A nanobody against a nucleotidyltransferase

The starting design is a nanobody of 118 residues, modelled against a mostly beta-stranded surface of a nucleotidyltransferase, or possibly of one domain of it. All effects described here come from structure prediction and may differ from real binding.

Target sequence: MTQLLDPPQPLEVEVDDAGQPRHVQGRPLAGPVRPVVRWIIEVDWWTSSPVSREYWRVLLRERLMCEIYRDRAGGAWYLERVYD

Starting nanobody: QVQLVESGGGLVQPGGSLRLSCAASGFTGKLGIGNWYRQVPGQGLEWVTSILSSGGTDYADSVKGRFTVSRDNPKSTVSLQMNSLKPEDTGVYYCMAEELSGGYPAHWGQGTQVTVSS

Predicted starting complex, target first:
């Protein structure tokens, strides 16, 4: 089962030189992350409120699979989903 | 070849202190993120603390206020000061480090035993 966070929770993310996430800090979750898979979502591009997000599935603390994303317009990161 | 060597483990009484050291060698670039994990008997690996390339630090709730992680970039060393030790801190402590320019996978040391017992 997975838990979707609504609204997504803000994170601070440290990335390596290739832009891959390596550490996260947030109120419920913090620690090293191992990047697993990356994908891009772009929707509503024809509107005044387009969405462009870089998603990553990561393994937090070698234990907890999560999905995080970077809002590509502003550069902020968010935690959206946790797998249990 | 990147190598990490932990040292400083040992036997200590509850309330005591130990300082662990992780010496890194063979990195082609700068030492990136330094991490400490521990393996408690009968349990899996537990993240303890991280020190970021920026110098920022982060700690598991169970060690906040008692443990302090630090780095010495010229010496390529990450250290862990452990104060007010408790029996539940007993375990094998592993250093894990990443080269930010090197990407994945991370590099792990062989571990150093910490035993807190009266």
């Amino acid at each position: 089962m997975t838990q979707l966070l609504d609204p997504p929770q803000p994170l601070e993310v440290e990335v390596d030189d290739a832009g891959q996430p390596r550490h996260v800090q947030g109120r419920p979750l913090a620690g090293p992350v191992r990047p697993v898979v990356r994908w891009i979502i772009e929707v509503d591009w024809w509107t005044s409120s387009p969405v462009s997000r870089e998603y990553w599935r990561v393994l937090l603390r070698e234990r907890l699979m999560c999905e995080i994303y970077r809002d590509r317009a502003g550069g902020a990161w968010y935690l959206e989903r946790v797998y249990d | 070849q990147v190598q990490l060597v932990e040292s400083g483990g040992g036997l200590v009484q509850p309330g005591g202190s130990l300082r662990l050291s992780c010496a890194a060698s063979g990195f082609t670039g700068k030492l990136g993120i330094g991490n400490w994990y521990r393996q408690v008997p009968g349990q899996g690996l537990e993240w303890v603390t991280s020190i970021l390339s920026s110098g920022g630090t982060d700690y598991a709730d169970s060690v906040k206020g008692r443990f302090t992680v630090s780095r010495d970039n010229p010496k390529s060393t990450v250290s862990l000061q452990m104060n007010s030790l408790k029996p539940e801190d007993t375990g094998v402590y592993y250093c894990m480090a990443e080269e930010l320019s090197g990407g994945y996978p991370a590099h792990w040391g062989q571990g150093t035993q910490v035993t807190v017992s009266s």

Residues are numbered sequentially along each chain, not by an antibody scheme. The nanobody's framework residues Tyr37 and Trp47, with Asn35 of CDR1, gather around target Pro32, and the two aromatic rings also reach target Arg61. CDR2 lies along target Glu14, His23 and Gln25, while CDR3 meets target Asp16, Asp17, Arg22 and Arg34. Every change below is in the nanobody, and each mutant is compared with its parent, the best design up to that point.

Ser54Leu replaces a CDR2 serine that has no steady contact with the target. The mutant is a far poorer predicted binder and cannot be placed on the target with confidence. The contacts do not explain this, though a bulky hydrophobic group may disturb the loop.

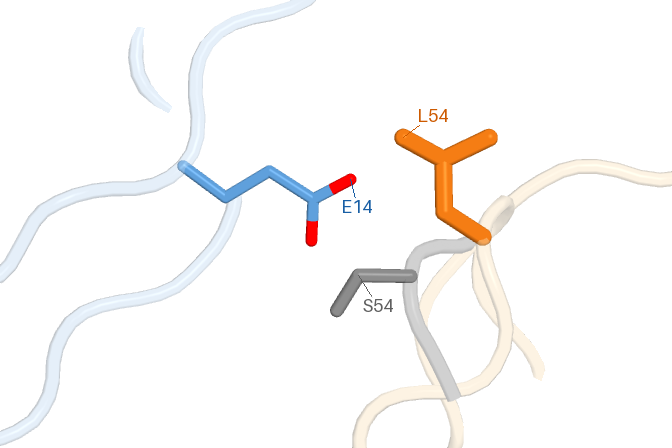
Ser54Leu near target Glu14, with the old side chain in gray, the new one in orange and the target in blue. Dashes in these pictures mark polar contacts in a single prediction; a bond that most other predictions lack is treated as absent in the text.

Leu52Arg, Leu100Lys and Ser101Tyr come together. In CDR2, Leu52 rests against target His23; in CDR3, Leu100 lies on target Asp16 and shares a backbone hydrogen bond with Asp17, which Ser101 only grazes. The predicted effect is strongly negative, and no reliable pose emerges. Exchanging leucines for charged residues may spoil the fit, but the three changes cannot be separated.

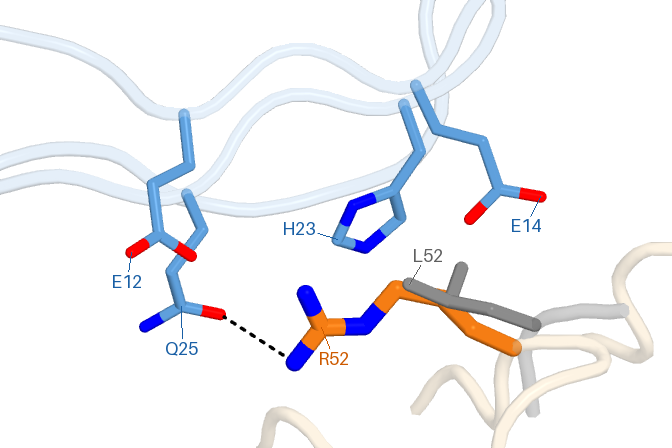
Leu52Arg with target Glu12, Glu14, His23 and Gln25.

The next mutant combines Ile33Val, Asp58Glu and Ser101Pro. Ile33 in CDR1 lies against target Glu14 and Arg22, Asp58 in CDR2 hydrogen-bonds to His23 and touches Gln25, and Ser101 brushes Asp17. This is a much poorer predicted binder, with an uncertain placement. A longer acid could overshoot His23, or proline could distort CDR3.

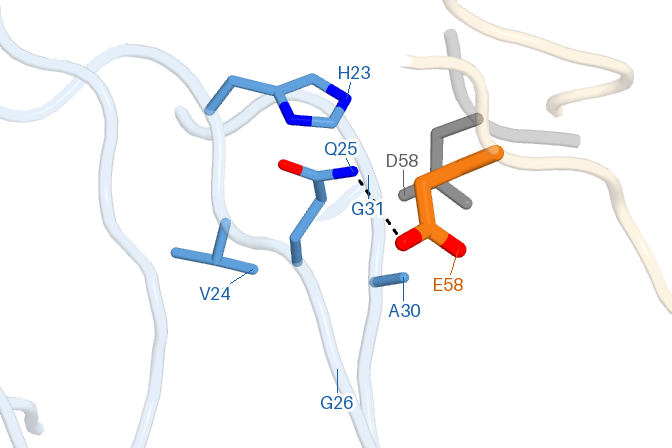
Asp58Glu beside target His23, Val24 and Gln25.

Thr57Ser, Asp58Glu and Glu98Leu alter a threonine that skims target Gln25, the aspartate bonded to His23, and a CDR3 glutamate lying against Arg22. The predicted effect is sharply negative, again without a dependable pose. Asp58Glu recurs and so falls under suspicion, but removing the acid beside the target's arginine could matter as much.

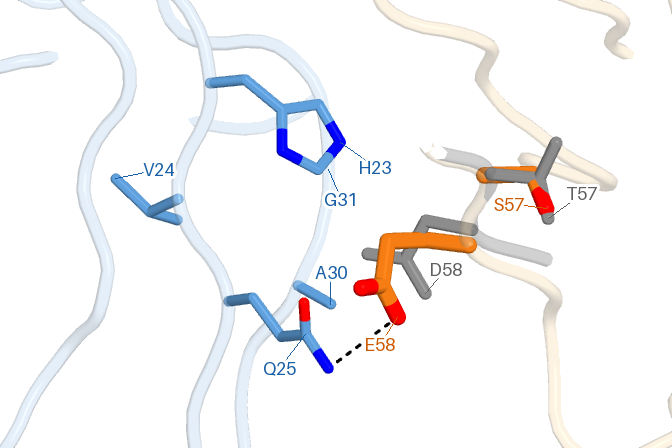
Asp58Glu and Thr57Ser near target His23, Val24 and Gln25.

Leu100Ala shortens the residue that lies on target Asp16 and bonds to the backbone of Asp17. The predicted effect is neutral. Alanine scarcely reaches either aspartate, and nanobody Ile33 and Ser53 lose their contacts with target Glu14, while Asp58 settles against His23. The leucine apparently contributes little.

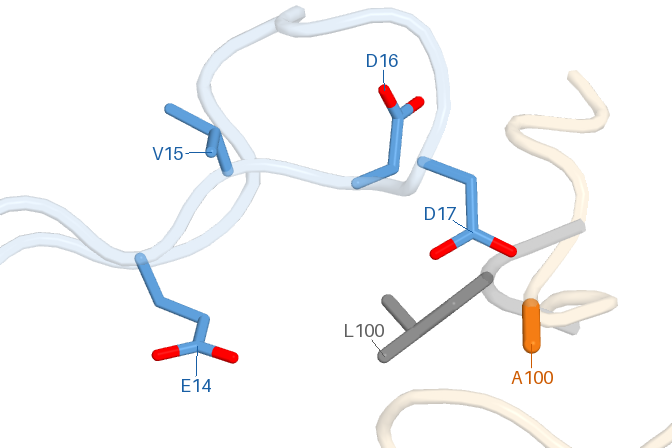
Leu100Ala with target Glu14 to Asp17.

Leu100Ala is then paired with Ser101Thr, at the serine that grazes target Asp17. The mutant is about as good a predicted binder as the parent. Both new residues touch the target only lightly, and nanobody Ser53 again loses its hydrogen bond to target Glu14, suggesting that these contacts are peripheral.

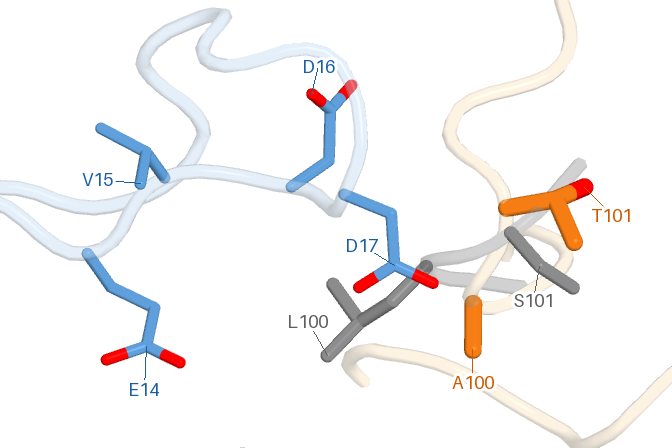
Leu100Ala and Ser101Thr with target Glu14 to Asp17.

Ile33Gln and Glu98Asp change two residues that lie against target Arg22, the isoleucine also touching Glu14. The mutant is a better predicted binder and becomes the parent. Gln33 rests on target His23 and hydrogen-bonds to it, and Asp98 forms a salt bridge with Arg22, although the hydrogen bonds from nanobody Ser53 and Leu100 disappear. An amide probably suits these polar surroundings, and the shorter acid may meet the arginine at a better angle; either could be responsible.

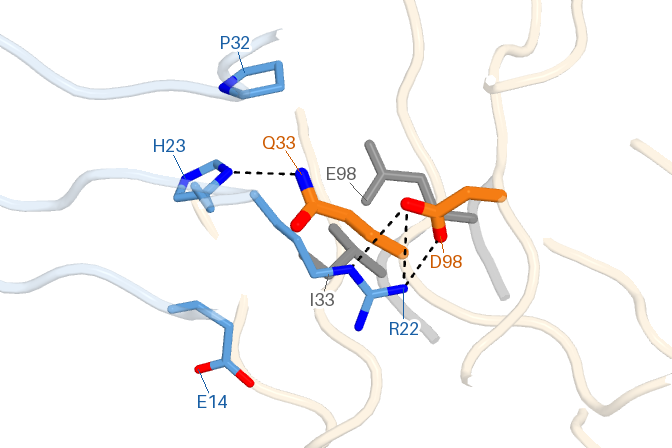
Ile33Gln and Glu98Asp with target Glu14, Arg22, His23 and Pro32.

Ser53Thr adds a methyl group to a CDR2 residue that now has no lasting target contact. Predicted binding is essentially unchanged. Threonine also stays clear of the target, so the methyl seems to have nothing to help or hinder.

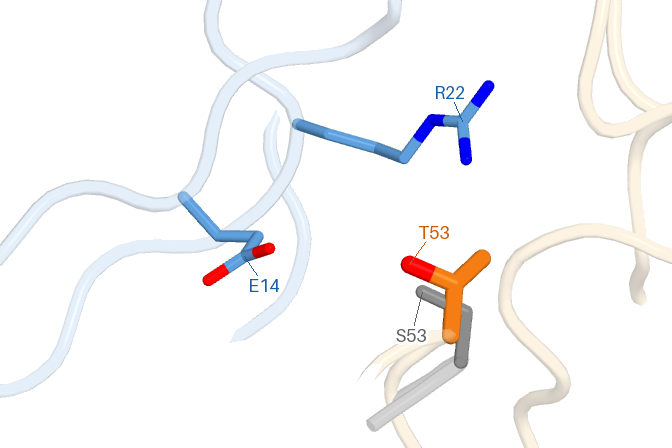
Ser53Thr near target Glu14 and Arg22.

Leu31Ile, Gly56Lys and Ala106Asp fall in CDR1, CDR2 and CDR3 respectively, all at positions without steady target contact. The predicted effect is positive, and all three are carried forward. Ile31 remains out of contact, but Lys56 forms a salt bridge with target Glu14, and Asp106 forms one with Arg22 despite sitting near the like charge of Glu62. The new charge pairs are the likely source of the gain, though this mutant cannot apportion it.

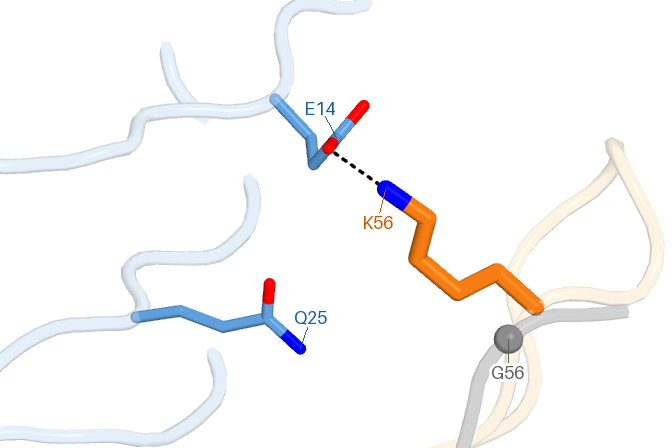
Gly56Lys with target Glu14 and Gln25.

Tyr104Asn removes a CDR3 ring that lies against target Arg34. The result is a comparable predicted binder. Asparagine makes no steady contact, and nanobody Asp98 comes near the like-charged target Asp16. In this parent, the ring appears dispensable.

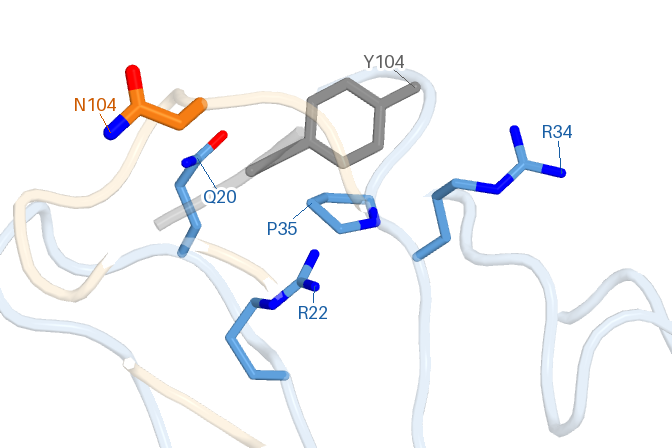
Tyr104Asn with target Gln20, Arg22, Arg34 and Pro35.

Leu100Ala returns, now in a parent whose leucine only brushes target Asp17. The predicted effect is negligible. Alanine keeps the same faint contact, as expected of a position at the rim of the interface.

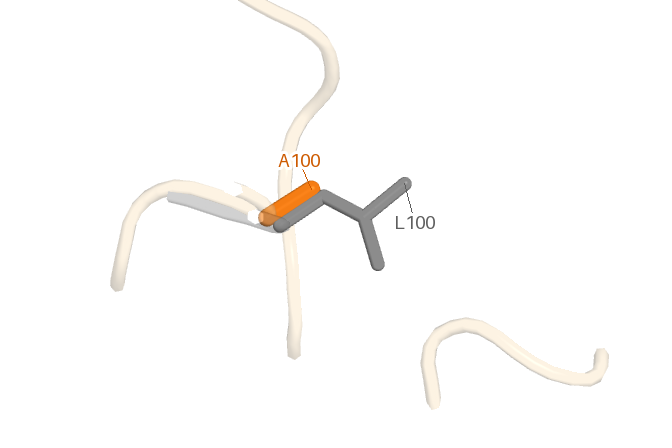
Leu100Ala, with no target residue near enough to be drawn.

Ser101Gly strips the side chain from the neighboring residue, which here makes no steady contact. The mutant is neither a better nor a poorer predicted binder. Glycine just reaches target Asp17, so the serine hydroxyl is probably not needed.

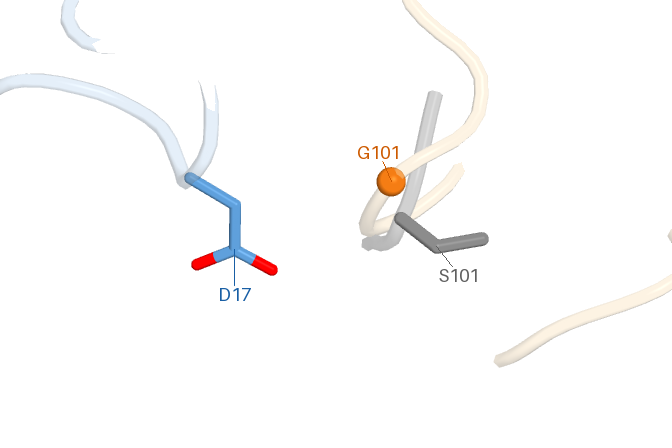
Ser101Gly beside target Asp17.

Gly29Ser, Gln33Pro and Asp58Ser are made together. Gly29 in CDR1 has no steady contact, whereas Gln33 and Asp58 both touch and hydrogen-bond to target His23, and Asp58 also lies on Gln25. The mutant is a far poorer predicted binder, with no trustworthy pose. Weakening the hold on His23 is a plausible cause, but so is reshaping CDR1 by losing a glycine and adding a proline.

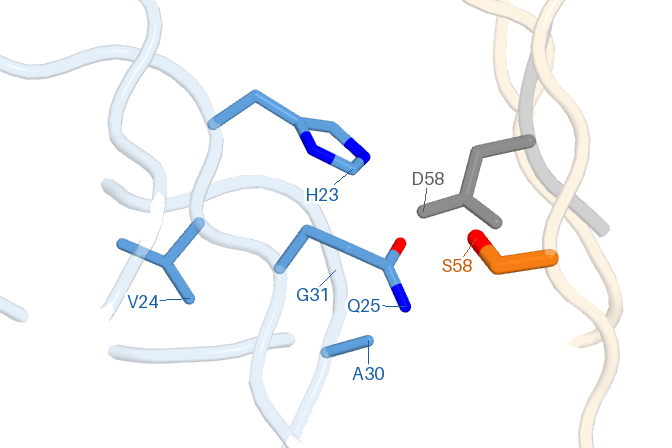
Asp58Ser beside target His23, Val24 and Gln25.

Asp106Thr replaces the acid that pairs with target Arg22 and sits near Glu62. The predicted effect is negative. Threonine hardly touches the arginine. Since this change stands alone, it suggests that the salt bridge is worth more than any repulsion from Glu62 costs.

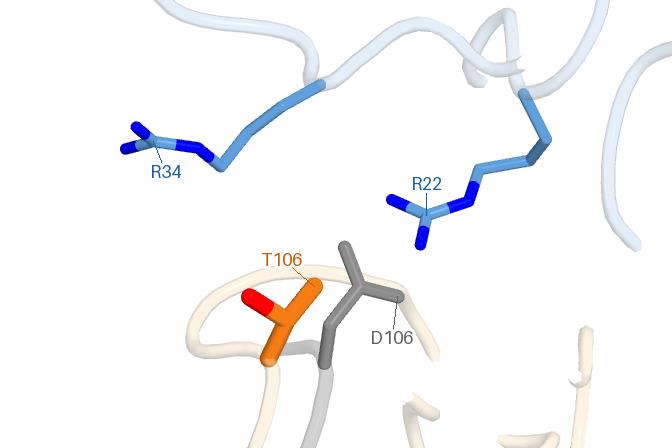
Asp106Thr with target Arg22 and Arg34.

Lys56Tyr puts an aromatic ring in place of the lysine paired with target Glu14. A much poorer predicted binder results. Tyrosine lies on target His23 and hydrogen-bonds to Gln25, but nanobody Gln33 loses its bond to His23 and Asn35 leaves target Pro32. The cost may lie in these disturbed neighbors as well as in the lost charge.

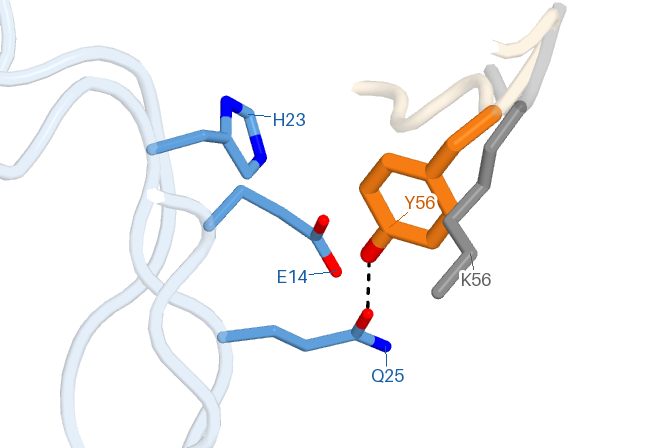
Lys56Tyr with target Glu14, His23 and Gln25.

Gln33Asn shortens the amide that touches and hydrogen-bonds to target His23. The predicted effect is positive, and this mutant becomes the parent. Asn33 only skims target Arg22 and His23, while nanobody Lys56 trades target Glu14 for a salt bridge with Glu12 and a hydrogen bond to Gln25. The asparagine's own contacts do not explain the gain; perhaps its smaller size lets the surrounding residues settle.

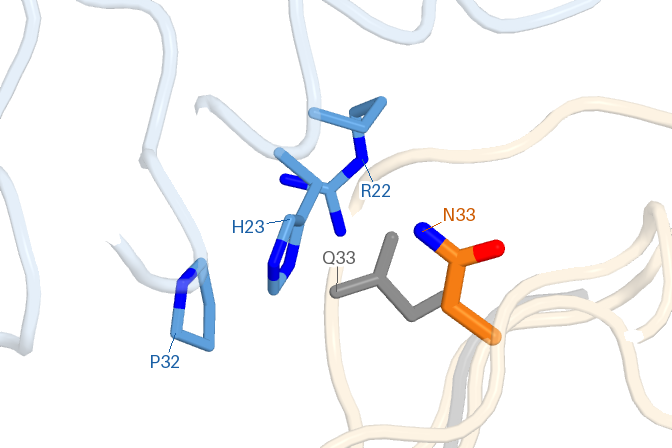
Gln33Asn with target Arg22, His23 and Pro32.

Leu52His and Tyr104Glu replace the leucine lying on target Glu14 and His23 and the tyrosine now lying on Arg22, Arg34 and Pro35. The predicted effect is strongly negative. His52 only grazes Glu14, and Glu104 only grazes Arg22. Nanobody Leu100 regains its contacts with target Asp16 and Asp17, but Asp98 loses its salt bridge. Because an earlier parent tolerates losing the tyrosine, the likelier causes are the missing leucine or an extra acid unsettling the pairing at Arg22.

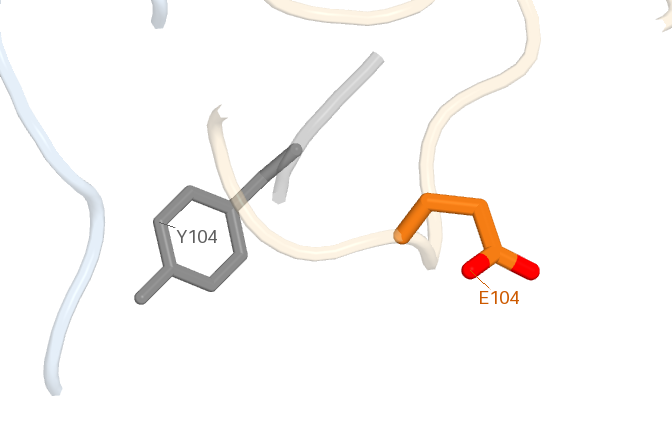
Tyr104Glu, with the old binder laid onto the new pose and no target residue near enough to be drawn.

Leu52Gly removes, by itself, the side chain resting on target Glu14 and His23. The mutant is a far poorer predicted binder. Glycine scarcely reaches Glu14; nanobody Asn33 moves against His23, and Asp58 takes over the contact with target Ala30 from Trp47. The leucine probably supplies a nonpolar surface for the histidine ring and the glutamate's methylene groups, a reading consistent with the arginine and histidine mutants at this position.

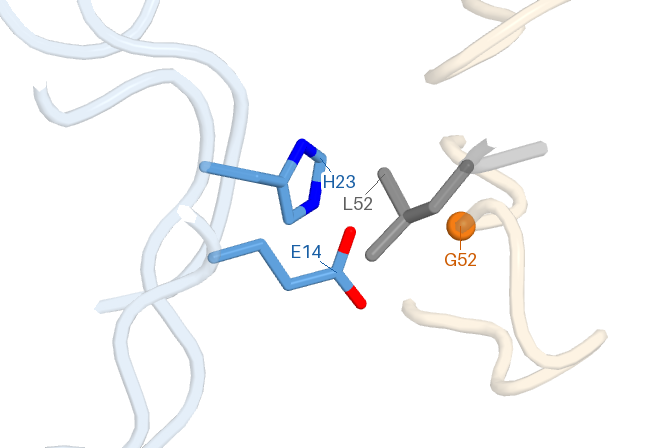
Leu52Gly with target Glu14 and His23.

Lys56Tyr is now combined with Gly102Ser. The lysine pairs with target Glu12 and bonds to Gln25, and Gly102 in CDR3 makes a backbone hydrogen bond to Asp17. The predicted effect is roughly neutral, so the parent stays. Tyr56 lies on target Gln25, Ser102 brushes Asp16, and nanobody Asn33 gains a hydrogen bond to target Glu14. The contrast with the earlier Lys56Tyr mutant suggests that a positive charge here is not essential, although either Asn33 or Ser102 could account for the tolerance.

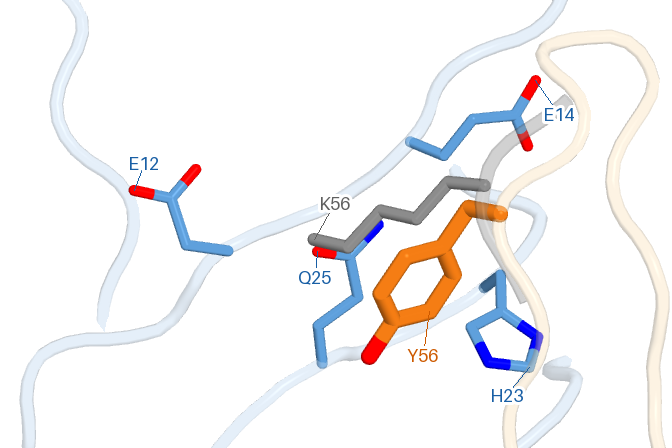
Lys56Tyr with target Glu12, Glu14, His23 and Gln25.

The best design overall is the one produced by Gln33Asn. It differs from the start by Leu31Ile, Ile33Asn, Gly56Lys, Glu98Asp and Ala106Asp, and is a far better predicted binder, with a confidently modelled interface.

Final nanobody: QVQLVESGGGLVQPGGSLRLSCAASGFTGKIGNGNWYRQVPGQGLEWVTSILSSGKTDYADSVKGRFTVSRDNPKSTVSLQMNSLKPEDTGVYYCMADELSGGYPDHWGQGTQVTVSS

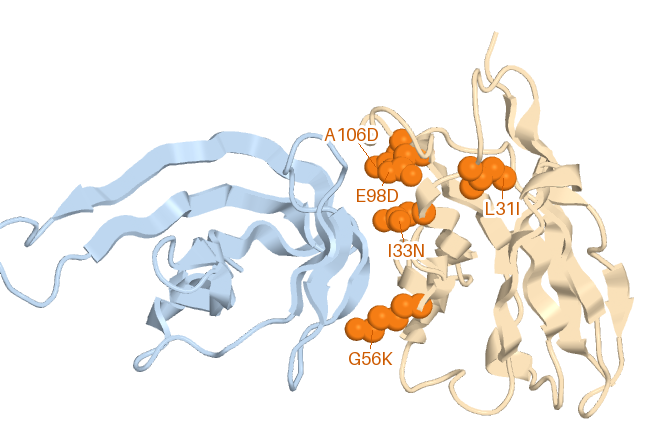
The whole final complex, with the target in pale blue, the nanobody in pale orange and the side chains that differ from the start as orange spheres.

The predictions favor a binder that combines close packing with well-placed charges. Nanobody Asn35, Tyr37 and Trp47 cover target Pro32 and its surroundings, and Trp108 lies on Glu62, though none of these is tested by a change. Position 52 favors leucine against target Glu14 and His23. Aspartates at 98 and 106 suit target Arg22, with the more direct evidence for 106. Asp58 hydrogen-bonds to target His23 and Gln25 and seems worth keeping, although it is never changed alone. Position 33 does best with a short amide, and lysine at 56 suits the target's nearby glutamates, with tyrosine tolerated in only one setting.

Positions 53, 100 and 101 accept the small side chains tried without a predicted gain, and 104 accepts asparagine. The predictions argue against stripping the side chain from 52, neutralizing 106 or putting leucine at 54, and they give reason for caution with prolines in the loops or a further acid at 104.